# Shaping a nanobody against a response regulator receiver domain

The target is a response regulator receiver domain-containing protein from Flavobacteriaceae.

Target sequence: MNIEVVIIDDDKILRKILTRIIQICDIAEKPLQFENGADALDFFVKENDKFKRRIIFLDINMPKMDGWEFIEKMDKHQLLHNQELFLLTSSIDKLDHVRAEQNPLIKEILIKPLTIDKLKSLSFLVH

Starting nanobody, numbered sequentially along the chain: DVQLVESGGGLVQPGGSLRLSCAASESILADYDMAWYRQGPGEQRELVAVIFADGVTYYADSVKGRFTISRDNAKNMVYLLMSNLRPEDTAVYYCNRIDGKPWGQGTQVTVSS

Co-folded model of the target and the binder:
Amino acid sequence: MNIEVVIIDDDKILRKILTRIIQICDIAEKPLQFENGADALDFFVKENDKFKRRIIFLDINMPKMDGWEFIEKMDKHQLLHNQELFLLTSSIDKLDHVRAEQNPLIKEILIKPLTIDKLKSLSFLVH
Amino acid sequence: DVQLVESGGGLVQPGGSLRLSCAASESILADYDMAWYRQGPGEQRELVAVIFADGVTYYADSVKGRFTISRDNAKNMVYLLMSNLRPEDTAVYYCNRIDGKPWGQGTQVTVSS
């Protein structure tokens, strides 16, 4: 299985953990990685490929542009249509979970760091 | 081919310390990223600490500053030194490679009274 994966999270070590898990689950070899929403947005806007399907793991709390602002701007550019978007959070904050559940662009909100078991439970959702 | 055996758990008072040990098969330690996980009653298993092959460490926010992960490559051992233990640290603790090999039996840590 060779699906393009994008990781947007300012924590280098969490990106390293998630990258390893994605490789172990045979989802992707080299996820694209961004340290903030602004850099990721710039990449997607310049690429402007509304038909390429990707899995996006998106941290909520990031410097420069947080995950909520990233979603809003991507939606304004119509770049989320074919994406499988998963939010990452370090907390069980009810407001973030409710907000994510009410947004149809978001497949699921997940507690960081992910486990292999949790990532495997998501695999059928991306097919 | 990778066998992982956890030990060192027990009953401890709040504020106490324990050192958990993970004995790994001889083929593993220097090349692998190793981790400690824990699972409390009725909870999902959560990542507690990681020690990468290059020596970099990670700690979950709930244990940062209190727990220390380390390894001894010559003995094929991974350790978790737990200090200032709290009742919420009560769980079964598991050692594993990040790559998700089968889980061992774990070792019970109970922080009470």

Every structure and binding outcome here is a prediction from a modeled interface, not a measurement.

## The nanobody's CDR loops

The first mutant, D33F+Y58D, makes a CDR1 aspartate aromatic and a CDR2 tyrosine acidic. The starting nanobody, our baseline, has no reliable placement on the target, so neither old residue has known partners. The mutant is a poorer predicted binder, and its placement is also uncertain.

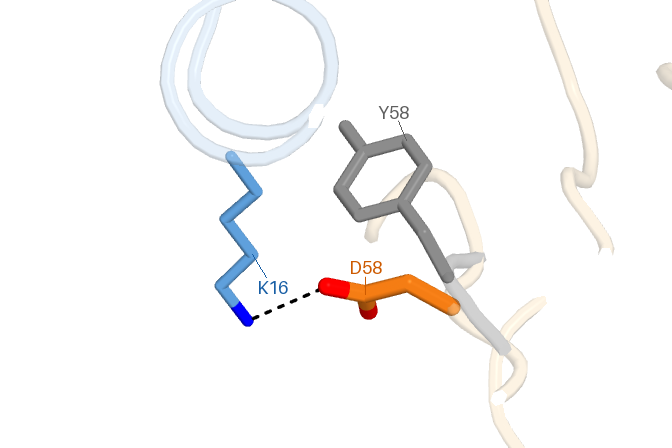
Y58D near target Lys16, with the old binder overlaid on the new pose, the old side chain gray, the new one orange and the target blue. Dashes in these pictures mark polar contacts in a single prediction; the text goes by what most predictions agree on, which may be fewer bonds.

Y58K+D99N puts a positive charge in CDR2 and removes a negative one from CDR3. Predicted affinity decreases, with no trustworthy contacts to say why.

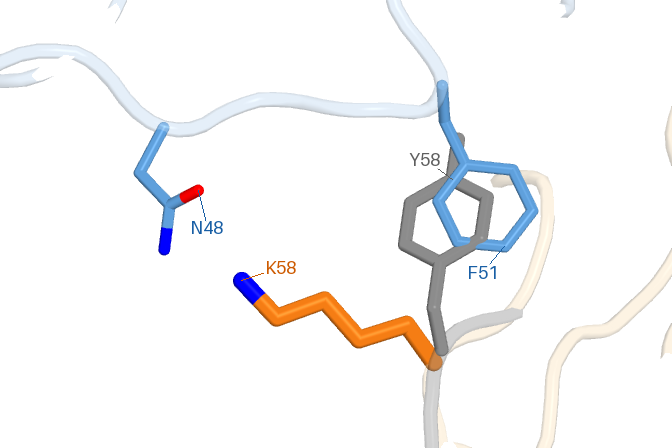
Y58K with target Asn48 and Phe51, the old binder overlaid on the new pose.

D33W+F52I installs a bulky indole in CDR1 and trades a CDR2 ring for a branched chain. The predicted effect is negative, and the binding mode stays unresolved.

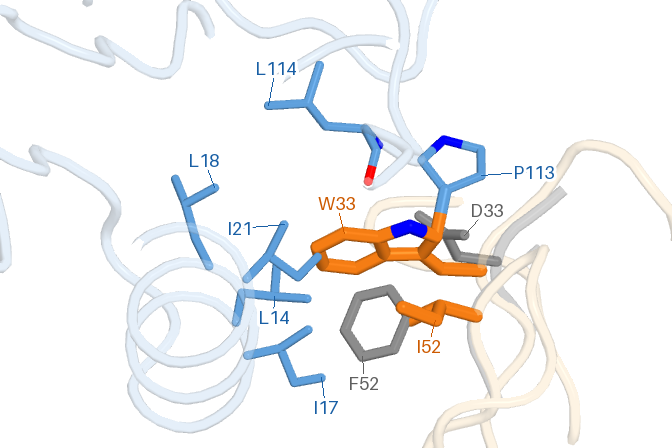
D33W+F52I with target Leu14, Ile17, Ile21 and Pro113, the old binder overlaid on the new pose.

D54T+D99K removes an acid from CDR2 and reverses a charge in CDR3. This is predicted to weaken binding, again without a geometry worth interpreting.

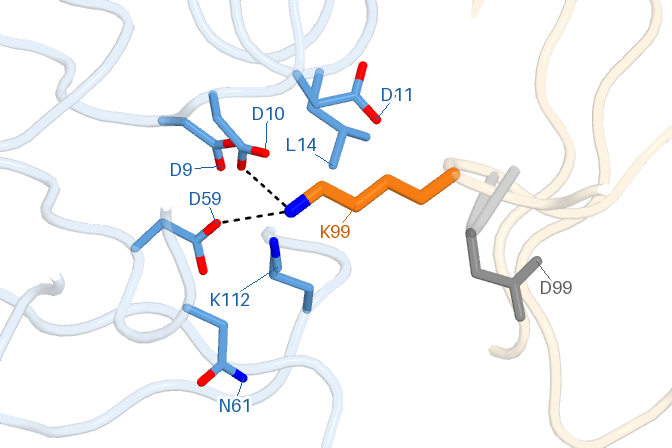
D99K with target Asp9, Asp10, Asp11 and Asp59, the old binder overlaid on the new pose.

Y58L+G100T makes the CDR2 tyrosine aliphatic and replaces a flexible CDR3 glycine with threonine. It is a poorer predicted binder and finds no definite orientation.

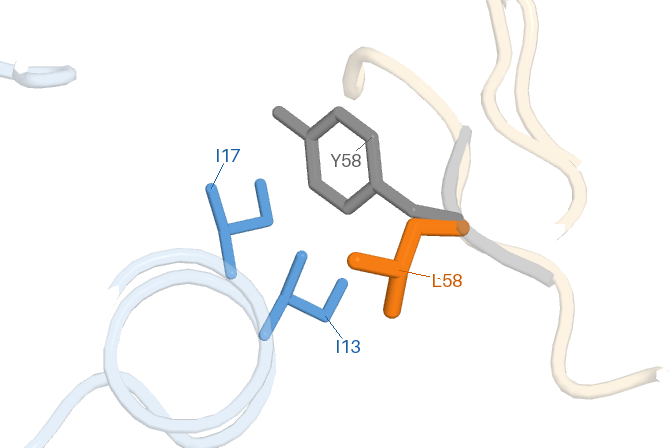
Y58L with target Ile13 and Ile17, the old binder overlaid on the new pose.

V56D+T57L changes two CDR2 neighbors, neither with assignable contacts. Predicted affinity increases, and this mutant becomes the baseline. A credible pose now emerges: binder Asp56 forms salt bridges with target Lys12 and Lys16 and rests against Ile13, which binder Leu57 only grazes. Charge pairing is the likelier explanation, although the pair's gain cannot be assigned to either substitution.

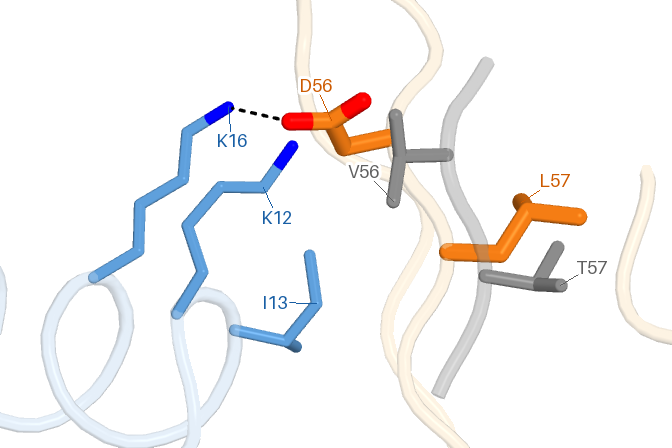
V56D+T57L beside target Lys12, Ile13 and Lys16.

## CDR3 and the target's helical face

In D99N+K101R, the outgoing Asp99 lies against target Ile24, while Lys101 has no consistent partner. The predicted effect is negative. Binder Asn99 keeps the Ile24 contact, but Arg101 comes close to target Lys120. Repulsion there, together with the loss of an acid, may be the cost.

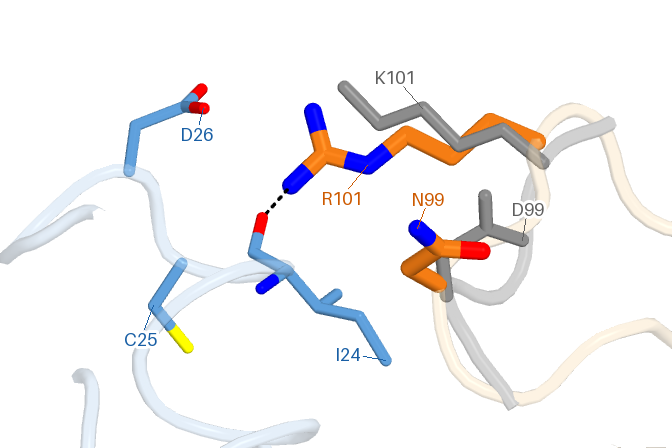
D99N+K101R with target Ile24, Cys25 and Asp26, the old binder overlaid on the new pose.

D33Q+D56I replaces two binder acids: Asp33, paired with target Arg20, and Asp56, paired with target Lys12 and Lys16. Predicted affinity decreases sharply. The pose becomes unreliable, plausibly because neither glutamine nor isoleucine can balance those positive charges.

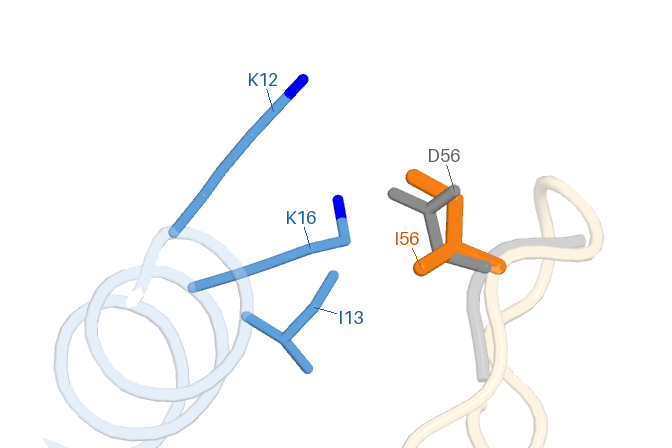
D56I beside target Lys12, Ile13 and Lys16.

I98L+G100P alters CDR3, where Ile98 touches target Ile17 and Gly100 makes no lasting contact. The mutant is a better predicted binder, and both substitutions join the baseline. Binder Leu98 now lies against target Arg20, and Pro100 reaches target Ile116. Proline may stiffen the loop while adding nonpolar surface, and leucine may suit the arginine's aliphatic stem, but their contributions are not separated.

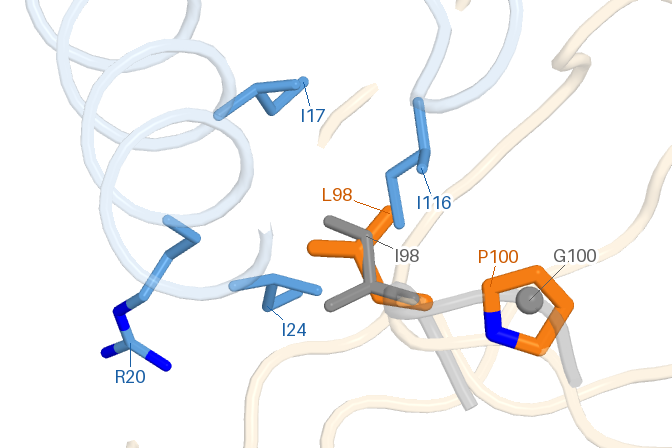
I98L+G100P among target Ile17, Arg20, Ile24 and Ile116.

## Around target Arg20

D33G+Y58L removes the acid facing target Arg20 and the ring covering target Ile13, Leu14, Ile17 and Pro113. It is predicted to weaken binding greatly. No dependable pose remains, perhaps because a salt bridge and a broad packing surface go together.

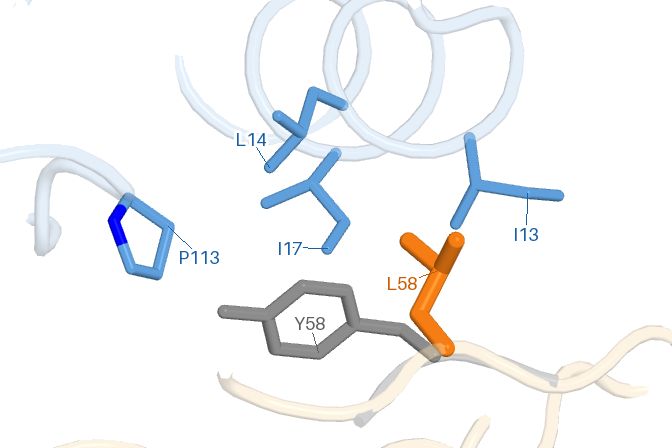
Y58L overlaid on the baseline pose, with target Ile13, Leu14, Ile17 and Pro113.

D33Q+D99I neutralizes both the partner of target Arg20 and the aspartate beside target Ile24. The predicted effect is strongly negative. Isoleucine looks a natural match for Ile24, but the placement is too uncertain to show such packing, and the lost charges may matter more.

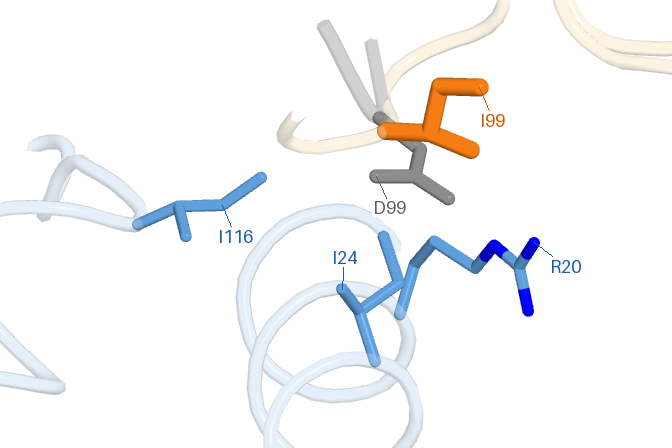
D99I with target Arg20, Ile24 and Ile116.

D33F+L57T puts a ring in place of the acid bridging to target Arg20, and reverts the leucine that skims target Ile13. This is a much poorer predicted binder. Binder Phe33 lies against Arg20, Thr57 still only skims Ile13, and Leu98 gains contacts with target Ile17 and Ile21. The extra packing apparently cannot replace the salt bridge, though the reversion may also contribute.

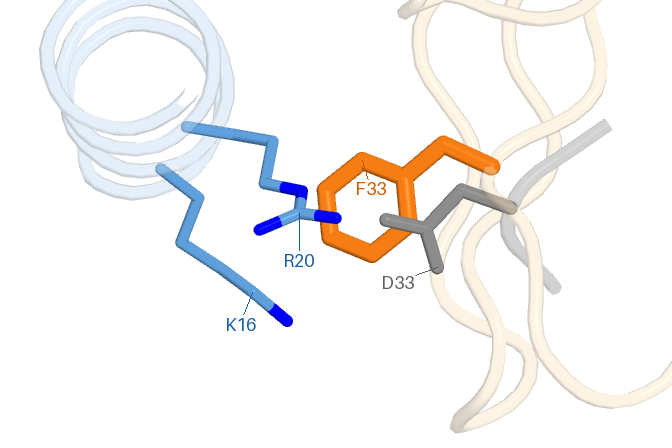
D33F beside target Lys16 and Arg20.

## Along target Lys16, Ile17 and Arg20

F52R+L98R exchanges two hydrophobic binder residues for arginine: Phe52, which sits on target Lys16 and Ile17, and Leu98, which meets target Arg20. Predicted affinity decreases steeply, and the complex is no longer well defined. Both new charges would face an already positive helix, so repulsion probably compounds the lost packing.

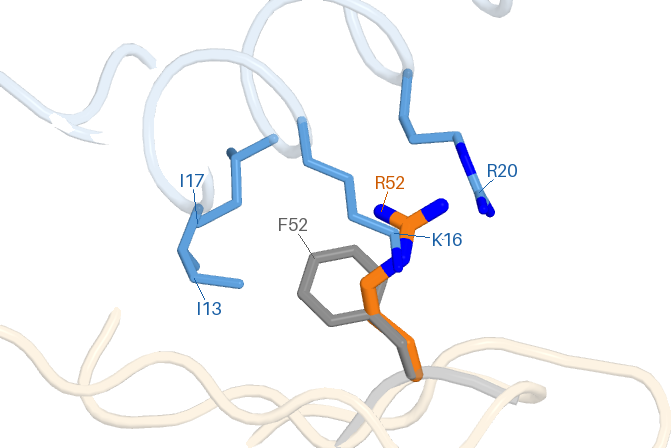
F52R overlaid on the baseline pose, with target Ile13, Lys16, Ile17 and Arg20.

D54G+D56G strips two CDR2 side chains. In the current baseline both pair with target Lys16, and Asp56 also touches target Ile13. The change is predicted to weaken binding substantially, leaving no clear pose. Lys16 would lose both partners, and the glycines may loosen the loop.

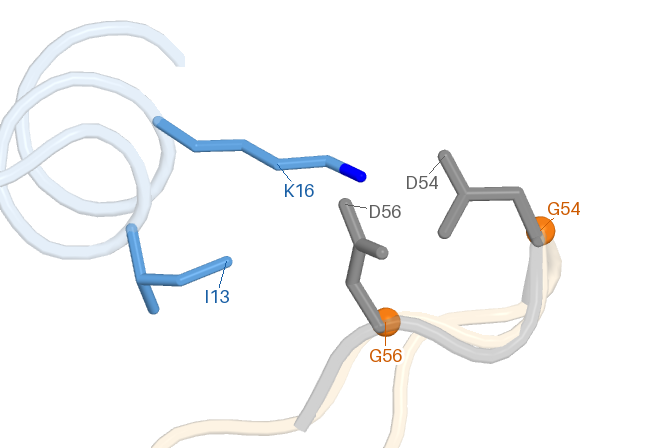
D54G+D56G overlaid on the baseline pose, with target Ile13 and Lys16.

D54F+L98H replaces just one acid at target Lys16, along with the leucine against target Arg20. The predicted effect is large and negative, and the new contacts cannot be trusted. Phenylalanine offers the lysine no countercharge, and the more polar histidine may pack less well than leucine.

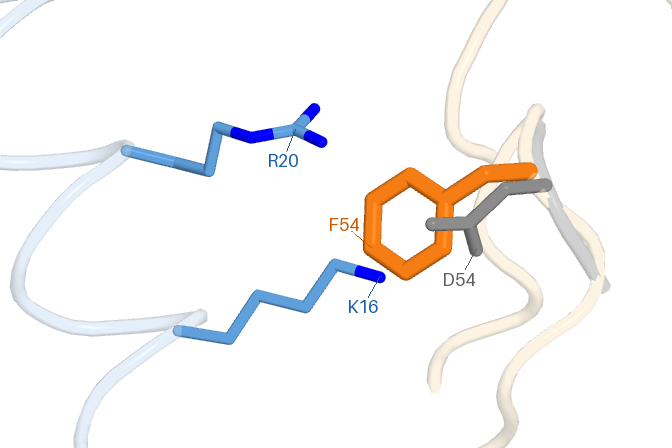
D54F overlaid on the baseline pose, with target Lys16 and Arg20.

D33Y+D99M puts larger, neutral side chains where aspartates meet target Arg20 and Ile24. The result is a far poorer predicted binder with an unsettled orientation. Its resemblance to D33Q+D99I suggests that losing the acids matters more than what replaces them.

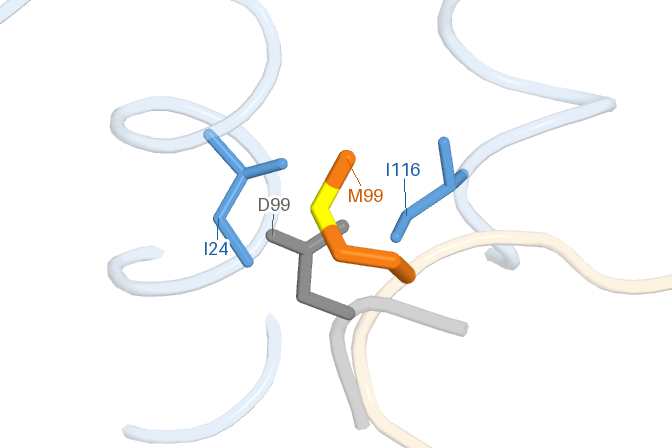
D99M near target Ile24 and Ile116.

D33L+L57H changes the salt-bridge partner of target Arg20 and the leucine at the edge of target Ile13. Predicted affinity decreases, though less than with D33F+L57T. Binder Leu33 rests on Arg20, His57 hardly reaches Ile13, and Asp56 recovers its earlier bridge to target Lys12. Once more, nonpolar contact with Arg20 seems an inadequate substitute for an opposite charge.

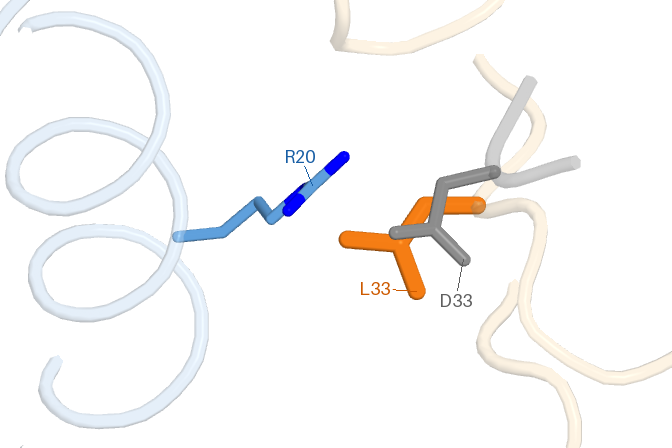
D33L beside target Arg20.

## CDR2 and the patch around target Leu14

D54M+Y58R replaces an acid paired with target Lys16 and the tyrosine spanning target Ile13, Leu14, Ile17 and Pro113. The predicted effect is strongly negative. Without a reliable pose, this mutant alone cannot tell us whether the missing salt bridge or the missing ring is responsible.

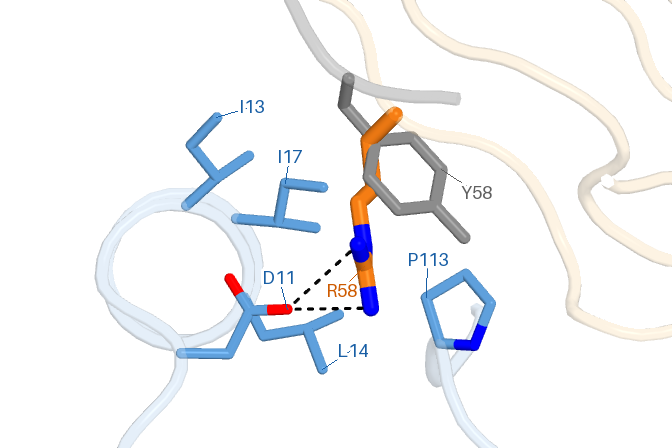
Y58R, in the D54M+Y58R mutant, with target Asp11, Ile13, Leu14, Ile17 and Pro113.

Y58R+Y59N makes the same substitution over that patch, now alongside a change at binder Tyr59, which has no persistent target contact. It is predicted to strengthen binding and becomes the baseline. Binder Arg58 keeps the packing against target Ile13, Leu14 and Ile17 and adds a salt bridge to Asp11, while binder Asn59 stays unengaged. Elsewhere, binder Val50 meets target Ile17, Ala60 takes up target Pro113, and Asp61 hydrogen-bonds to target Ser90.

Arginine plausibly fits because its long stem crosses the hydrophobic patch and delivers a charge to the acid beyond. The contrast with D54M+Y58R points to the loss of Asp54 as that mutant's problem, although Y59N could also be helping the loop settle here.

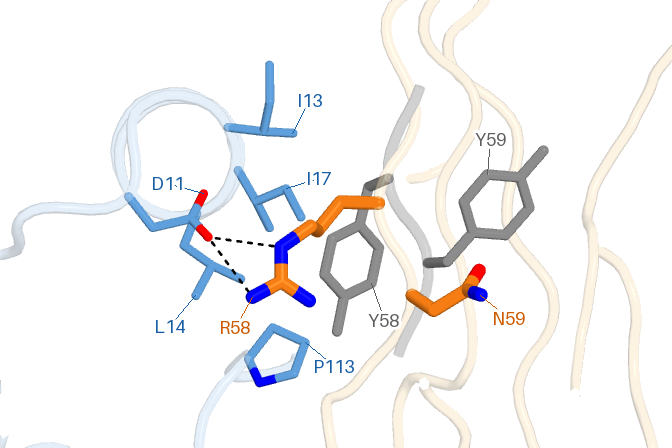
Y58R, in the Y58R+Y59N mutant, with target Asp11, Ile13, Leu14, Ile17 and Pro113.

## The interface as a whole

The best design overall carries V56D+T57L+Y58R+Y59N+I98L+G100P. It is a far better predicted binder than the starting nanobody, and its interface is modeled with moderate confidence.

Final sequence: DVQLVESGGGLVQPGGSLRLSCAASESILADYDMAWYRQGPGEQRELVAVIFADGDLRNADSVKGRFTISRDNAKNMVYLLMSNLRPEDTAVYYCNRLDPKPWGQGTQVTVSS

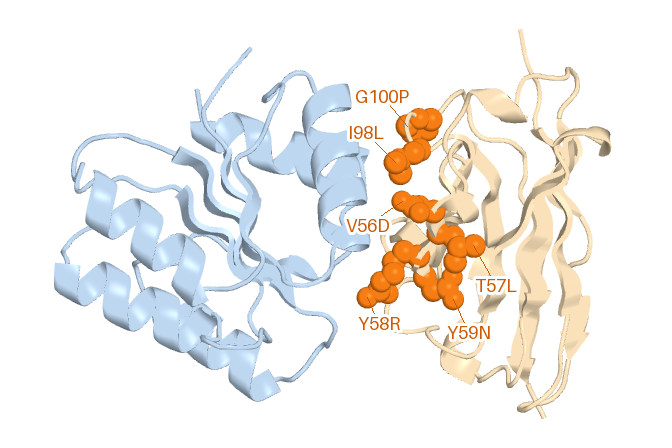
The final complex, with the target pale blue, the binder pale orange and side chains that differ from the start as orange spheres.

The predictions favor a binder that covers the target's exposed hydrophobic residues and matches the charges around them. That means aspartate at binder position 33 for target Arg20, aspartates at 54 and 56 for target Lys16, and, in the company of Asp54 and Asn59, arginine at 58 to cross target Ile13, Leu14 and Ile17 and reach Asp11.

Nonpolar side chains supply much of the remaining modeled contact. Binder Val50 and Phe52 cover target Ile17, with Phe52 also against Lys16 and Arg20. In CDR3, Leu98 meets target Arg20 and Ile21 and Pro100 meets target Ile116, while the intervening Asp99 rests on target Ile24. The framework contributes too, with Tyr37 on target Thr115, Leu47 and Ala60 on target Pro113, and Asp61 bonded to target Ser90.

The predictions disfavor trading the binder's interface acids for neutral or hydrophobic residues, and adding positive charge near target Lys16, Arg20 or Lys120. Because every mutant changes two residues, the firmest lessons are the recurring ones: each mutant that gives up binder Asp33, Asp54 or Asp99 is a poorer predicted binder, whichever substitution accompanies it.